# Nanobody mutations at the surface of a thioredoxin domain

The target is a thioredoxin domain-containing protein from Clavulina sp. PMI_390.

Target sequence: MSVQVEPIEDFNQYKELVDSGDTIVLAFCIPVTPEASRLLSILTREADRANSHGAEVKLFEVDPFRLKEIADDCNVKRTPAVVAFKDCKESGRVTGFNPQEIEEMMRKLY

Starting nanobody, numbered sequentially like the target: QVQLVESGGGLVQAGGSLRLSCAASGFADSGYVNYWYRQAPGKEREWVAAIDPDSDMTRYADSVKGRFTISRDNAKNTVYLQMNSLKPEDTAVYYCNVLLLLSEGDWYDYWGQGTQVTVSA

Computed backbone of the complex, before any changes:
Amino acid sequence: MSVQVEPIEDFNQYKELVDSGDTIVLAFCIPVTPEASRLLSILTREADRANSHGAEVKLFEVDPFRLKEIADDCNVKRTPAVVAFKDCKESGRVTGFNPQEIEEMMRKLY
Amino acid sequence: QVQLVESGGGLVQAGGSLRLSCAASGFADSGYVNYWYRQAPGKEREWVAAIDPDSDMTRYADSVKGRFTISRDNAKNTVYLQMNSLKPEDTAVYYCNVLLLLSEGDWYDYWGQGTQVTVSA
């Protein structure tokens, strides 16, 4: 089964995920746009690869315009952006649409 | 100068329908994302729906899925929110919001003044 991208609905949910200790990848994007579709497709493939190696990557999408307080807390100033958390700490970040940097960041998760 | 004007609000009985309109003026005919938000008395503003005019992709809050439809008429530079099977909890001021995506990942947005929707039992 491919990793499913789950929308984040509110700030409390976001904090629970980041504080869970799980391996979490947040995609900050405006999900109705074609750029977001491309970003999420890349992230899904890379998460599937990581999970085939035993990582337990969970993917979430955050609309930074609709959910401004999450973007602020996560220090996301531009869209798109990808932020990874592992063991309750930020483990990587990519700002802008950069498939190569995304692949490199995701490889570090396993 | 950019302006957003909402219309179509009013009083309706539960189970009824309304269509909200948001007419945009003062900027390009396409290339922006439209959102609808609503704010009920004593509550925080909440997101309702979004549409990308170029891809026709749409997203909805769970509370309105299956009942509300967002659509756009690019020739009129107008976005609609068709609200069916209305419930008293849909009572709110509905706001149109436009997001322009700029180069390098920046953006700016515009808000309308809101239109009141009241759903009576």

All structures and rankings here are computational predictions, not experimental measurements.

## CDR3 and the surface around target F65

The first mutant pairs T58D with D109E. Binder T58, in CDR2, only grazes target V32, while D109, in CDR3, rests against target F65. The pair ranks better than the start and becomes the current lead. D58 remains marginal, but E109 forms a salt bridge with target K68, probably because the longer glutamate can reach the lysine.

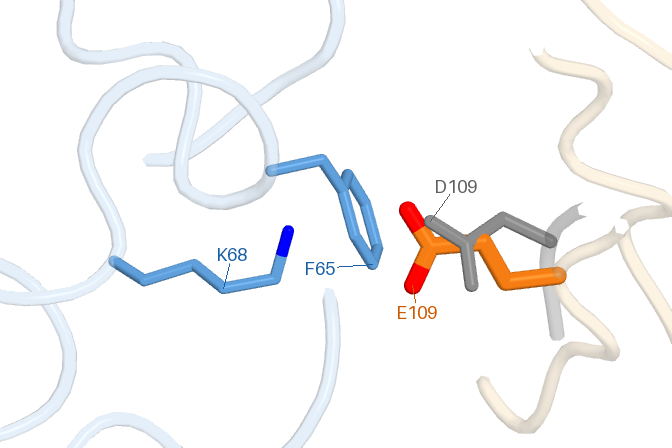
D109E near target F65 and K68, with the old side chain gray, the new one orange and target residues blue. These views use one predicted model apiece and draw its polar contacts as dashes; the text goes by what most predictions agree on, which may be fewer bonds.

Next, D58T restores the threonine beside target V32, and W107V shrinks a CDR3 tryptophan lying on target F65. This mutant also ranks better, so both mutations are kept. V107 still meets target F65, although binder L101 loses its contact with target I30. A compact hydrophobic group seems sufficient at 107, and the earlier aspartate at 58 is evidently dispensable.

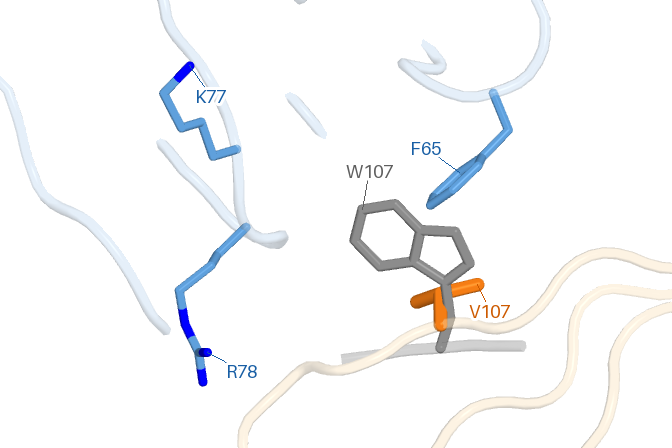
W107V beside target F65, K77 and R78.

Y35F, L99F, L101E and G105L arrive together. Binder Y35, in CDR1, hydrogen-bonds to target D63 and contacts R66, and binder L99 covers target I30 and F65. Binder L101 brushes target I30 and T33, as G105 does target R78 and T79. The result ranks far worse, with no reliable binding mode to inspect. Losing the tyrosine hydroxyl or crowding the hydrophobic patch could each be responsible.

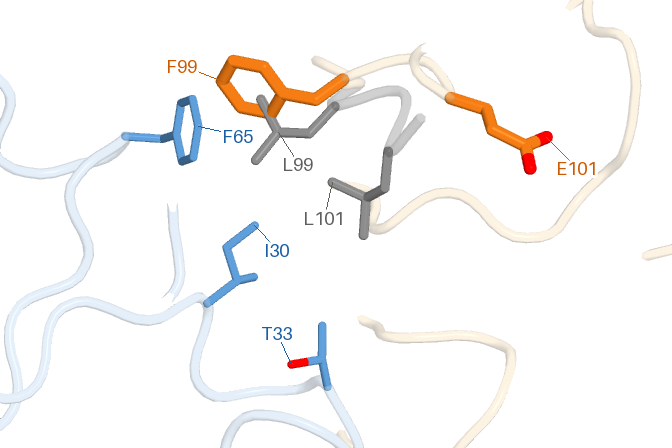
L99F and L101E laid onto the earlier design's pose, near target I30, T33 and F65.

## Contacts around target V32 and K68

D29S and D52S each remove a negative charge. Binder D29, in CDR1, has no lasting contact, whereas D52, in CDR2, lies against target V32. The mutant ranks better and takes over as the current lead. S52 stays on target V32 and S29 stays clear, while binder M57 gains target T33 and binder V107 gains target I30. A neutral residue is plausibly easier to bury against valine than a carboxylate.

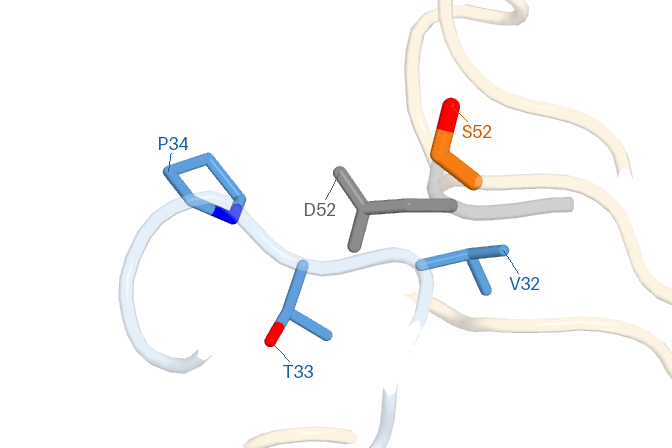
D52S with target V32, T33 and P34.

The next mutant combines R59Y, L99Y, G105K and E109M. Binder R59 touches target P31 and forms a salt bridge with target E61, and binder E109 pairs with target K68. Binder L99 covers target I30 and F65, while G105 skims target R78 and T79. The combination ranks far worse, and its placement is too uncertain to interpret. Removing both salt bridges is a likely cost, though the bulkier residues at 99 and 105 may also interfere.

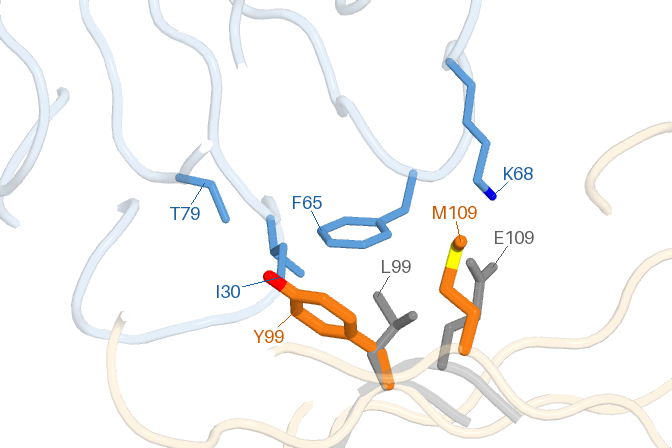
L99Y and E109M superimposed on the earlier design's pose, with target I30, F65, K68 and T79.

S52N, D56G and M57A alter CDR2, alongside D106Y in CDR3. Binder S52 touches target V32, D56 has no regular partner, M57 spans target V32, T33 and P34, and D106 forms a salt bridge with target R78. Together they rank better, and all four are carried forward.

N52 adds a hydrogen bond to the backbone of target V32, A57 keeps only the V32 contact, and G56 remains free. Y106 lies against target R78 in place of the salt bridge, and binder V107 leaves target I30. The new hydrogen bond may outweigh the lost contacts, perhaps with alanine making room for it.

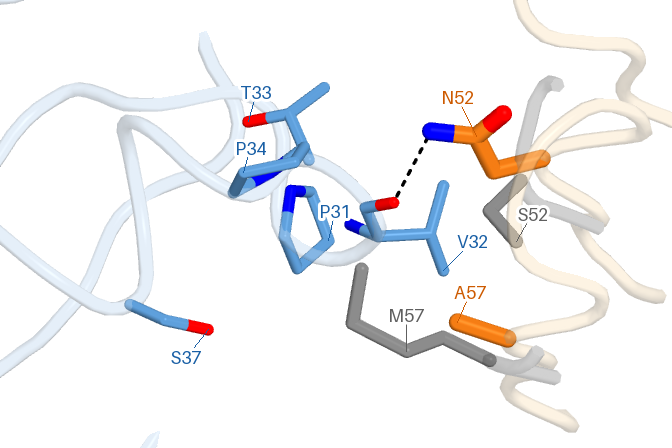
M57A and S52N along target P31, V32, T33, P34 and S37.

N34V changes a CDR1 residue with no persistent target contact, and S55T changes a CDR2 serine that just reaches target V32. The ranking is better again, making this the current lead. V34 stays out of the interface, T55 settles against target P34, and binder Y35 picks up target R66. Threonine's extra methyl group probably suits the proline ring, although an indirect effect of V34 is possible.

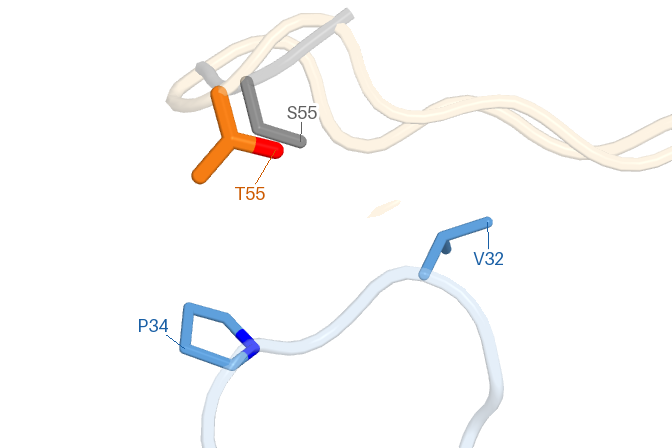
S55T next to target V32 and P34.

## CDR2 and CDR3, from target P34 to T79

I51W and V107Y both introduce aromatic rings. Binder I51 makes only glancing contact with target V32, and V107 sits on target F65. This pair ranks far worse. The new residues keep the same partners, but binder Y35 loses target R66, and binder G105 loses a backbone-to-backbone hydrogen bond with target T79. Extra bulk may displace the loops, consistent with the earlier gain when W107 gave way to valine.

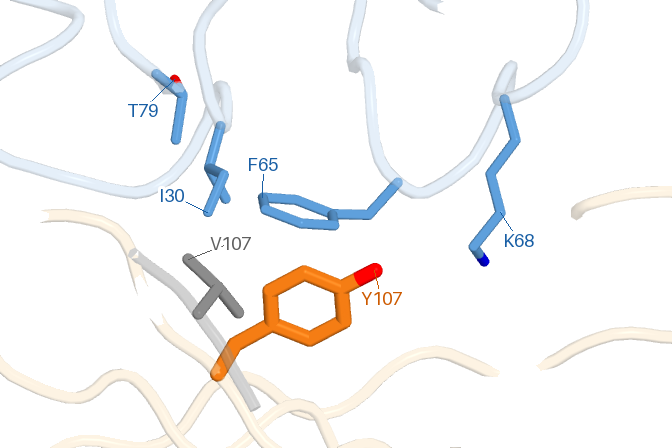
V107Y among target I30, F65, K68 and T79.

A57S adds a hydroxyl where the binder meets target V32, and G105D replaces the glycine whose backbone bonds to target T79. The mutant ranks worse. S57 keeps target V32, binder R59 gains it, and D105 forms a salt bridge with target R78. However, the T79 bond disappears, binder E104 and Y106 let go of target R78, and binder Y35 loses target R66. Binder E104 also approaches the like-charged target E35. The new salt bridge seems poor compensation for the loop's former fit.

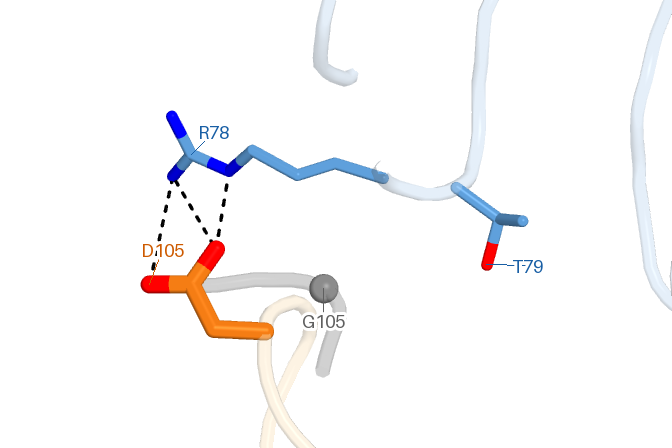
G105D at target R78 and T79.

Y35Q replaces the tyrosine touching target D63 and R66, while A57W enlarges the alanine on target V32. These mutations also rank worse than the current lead. W57 spreads over target V32, T33, P34 and S37, and binder V107 gains target I30. Yet Q35 hardly reaches target D63, binder A50 loses target V32, and binder E109 loses target F65. The broader contact at 57 apparently cannot offset these losses.

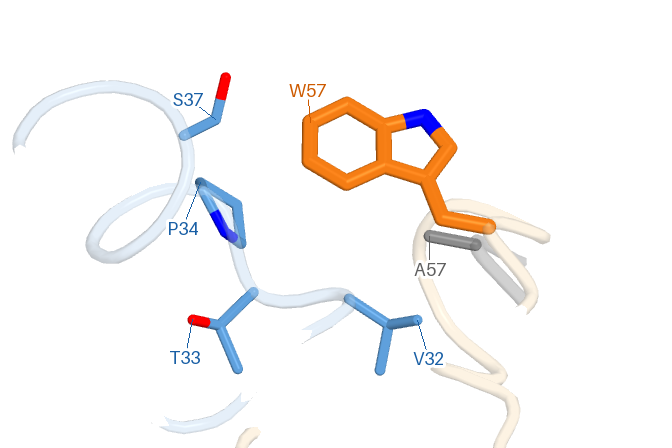
A57W against target V32, T33, P34 and S37.

Y35T, L101G, E104W and Y106W follow. Binder Y35 holds target D63 and R66, L101 lightly touches target I30 and T33, E104 has a backbone hydrogen bond with target R78, and Y106 leans on that arginine. The mutant ranks far worse. W104 finds target E35, P80 and F97, but T35, G101 and W106 make no stable contacts. Binder G105 loses its bond to target T79, and E109 leaves target F65, suggesting that CDR3 shifts.

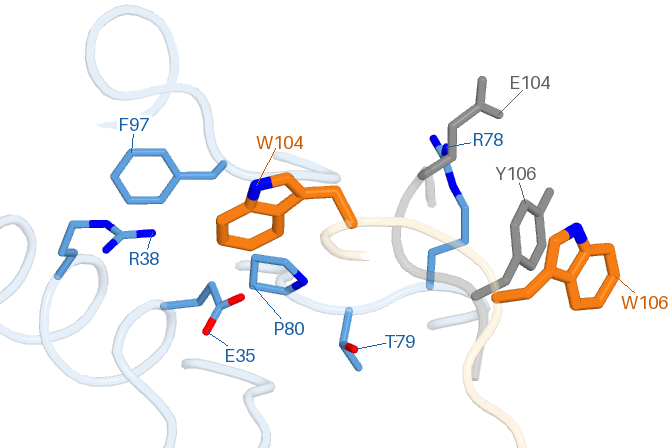
E104W and Y106W with target E35, R38, R78, T79, P80 and F97.

N52M replaces the asparagine bonded to the backbone of target V32, and L99Q makes the residue on target I30 and F65 polar. The outcome ranks far worse. M52 touches target V32, T33 and P34 without the hydrogen bond, and Q99 retains only target F65. Binder R59 gains target V32 as A50 loses it, and E109 loses target F65. Each position probably receives the less suitable chemistry, since methionine cannot donate that bond and glutamine matches a hydrophobic patch poorly.

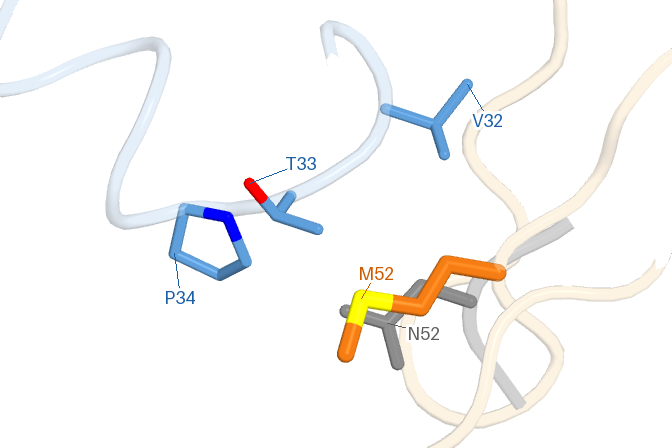
N52M beside target V32, T33 and P34.

## CDR1 and the surface from target I30 to D63

V33T puts a hydroxyl on the CDR1 valine touching target I30 and V32. R59S shortens the arginine that meets target P31 and pairs with target E61. The pair ranks far worse, and the model cannot place it with confidence. Polarity against hydrophobic residues, the missing salt bridge, or both could account for this.

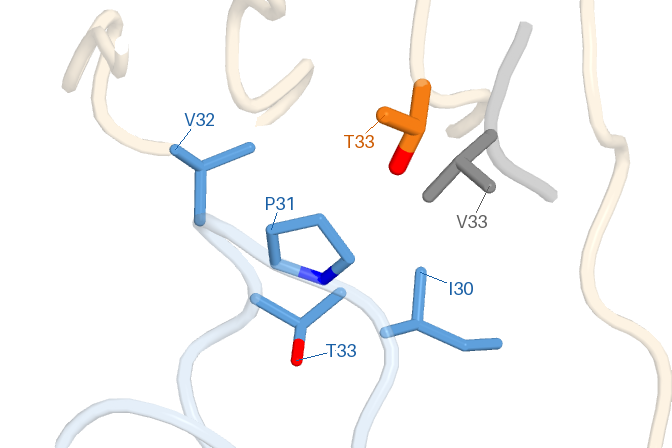
V33T near target I30, P31, V32 and T33.

Y35D changes the binder's partner for target D63 and R66, and I51M changes a residue at the fringe of target V32. This mutant ranks far worse too. M51 remains peripheral, while D35 sits close to target D63, where the negative charges likely repel. Binder E104 also loses its bond to target R78, and E109 its contact with target F65.

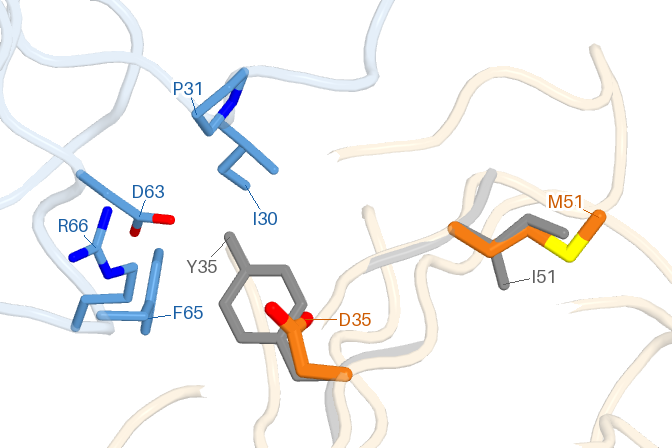
Y35D and I51M with target I30, P31, D63, F65 and R66.

Y35V, T55N, G105R and Y106F affect all three loops. Binder Y35 and G105 hydrogen-bond to target D63 and T79 respectively, T55 touches target P34, and Y106 touches target R78. The combination ranks worse. The nanobody adopts a different pose, with V35 on target I30, N55 disengaged and F106 grazing target F97. R105 contacts target P99 and pairs with target E103, but lies near the positively charged target R45. Losing the earlier anchors probably permits this rearrangement.

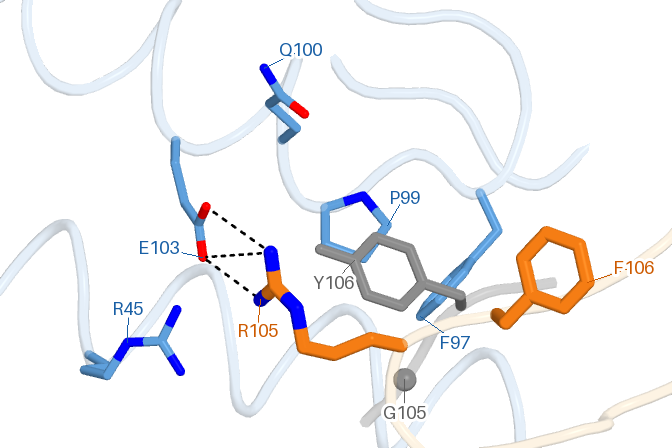
G105R and Y106F, with the old binder laid onto the new pose, near target R45, F97, P99, Q100 and E103.

Y35F removes the hydroxyl that bonds to target D63, and Y106W enlarges the ring on target R78. Against the current lead, this ranks far worse. F35 contacts target P31 instead, W106 stays on target R78, and binder V107 gains target I30. Binder R59 loses target P31, G105 its bond to target T79, and E109 target F65. The tyrosine hydroxyl may help position the whole interface, though W106 could share the blame.

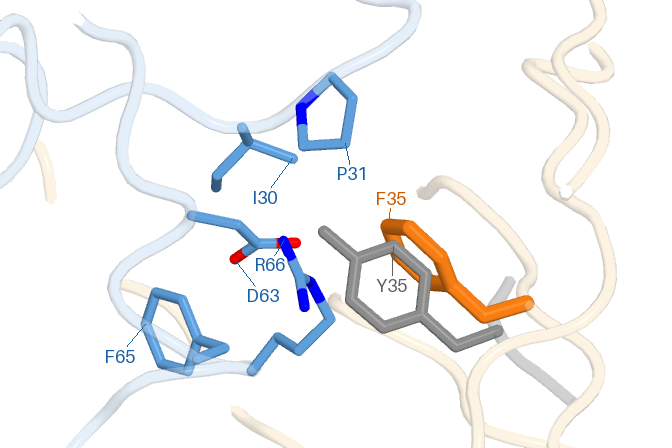
Y35F with target I30, P31, D63, F65 and R66.

## The interface as a whole

The best design is the lead established by N34V and S55T. It carries D29S, N34V, D52N, S55T, D56G, M57A, D106Y, W107V and D109E, ranks far better than the start, and has a confidently predicted interface.

Final sequence: QVQLVESGGGLVQAGGSLRLSCAASGFASSGYVVYWYRQAPGKEREWVAAINPDTGATRYADSVKGRFTISRDNAKNTVYLQMNSLKPEDTAVYYCNVLLLLSEGYVYEYWGQGTQVTVSA

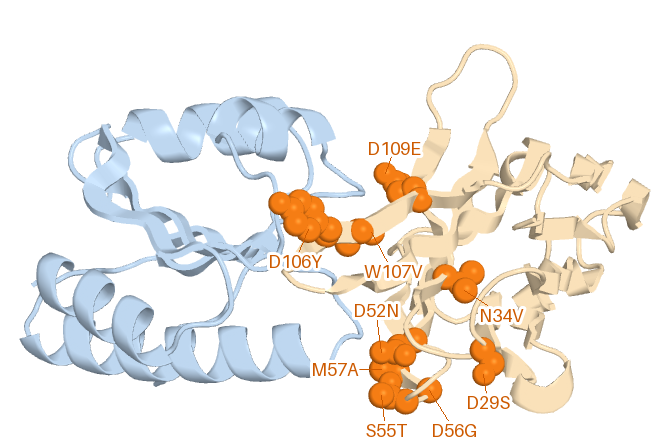
The final complex, with the target pale blue, the binder pale orange and side chains that differ from the start as orange spheres.

Because mutations always arrive in groups, preferences at single positions are inferences. The predictions favor modestly sized hydrophobic residues over target I30, V32 and F65, supplied by binder V33, A50, A57, L99 and V107, with binder T55 against target P34. Around these they favor well-placed polar groups: binder Y35 for target D63, N52 for the backbone of target V32, and the salt bridges from R59 to target E61 and from E109 to target K68. Binder W47 and Y35 cover target R66. At target R78 and T79, the preferred arrangement is backbone hydrogen bonding through binder E104 and G105, with Y106 against the arginine.

The predictions argue against replacing binder Y35, above all with an acid facing target D63, and against adding a side chain at 105 or giving up R59. Aromatic residues at binder positions 57, 99 and 107 also appear in poorer designs, as do polar ones at 33 and 99. A larger contact patch or a new salt bridge is not favored when it costs these anchors.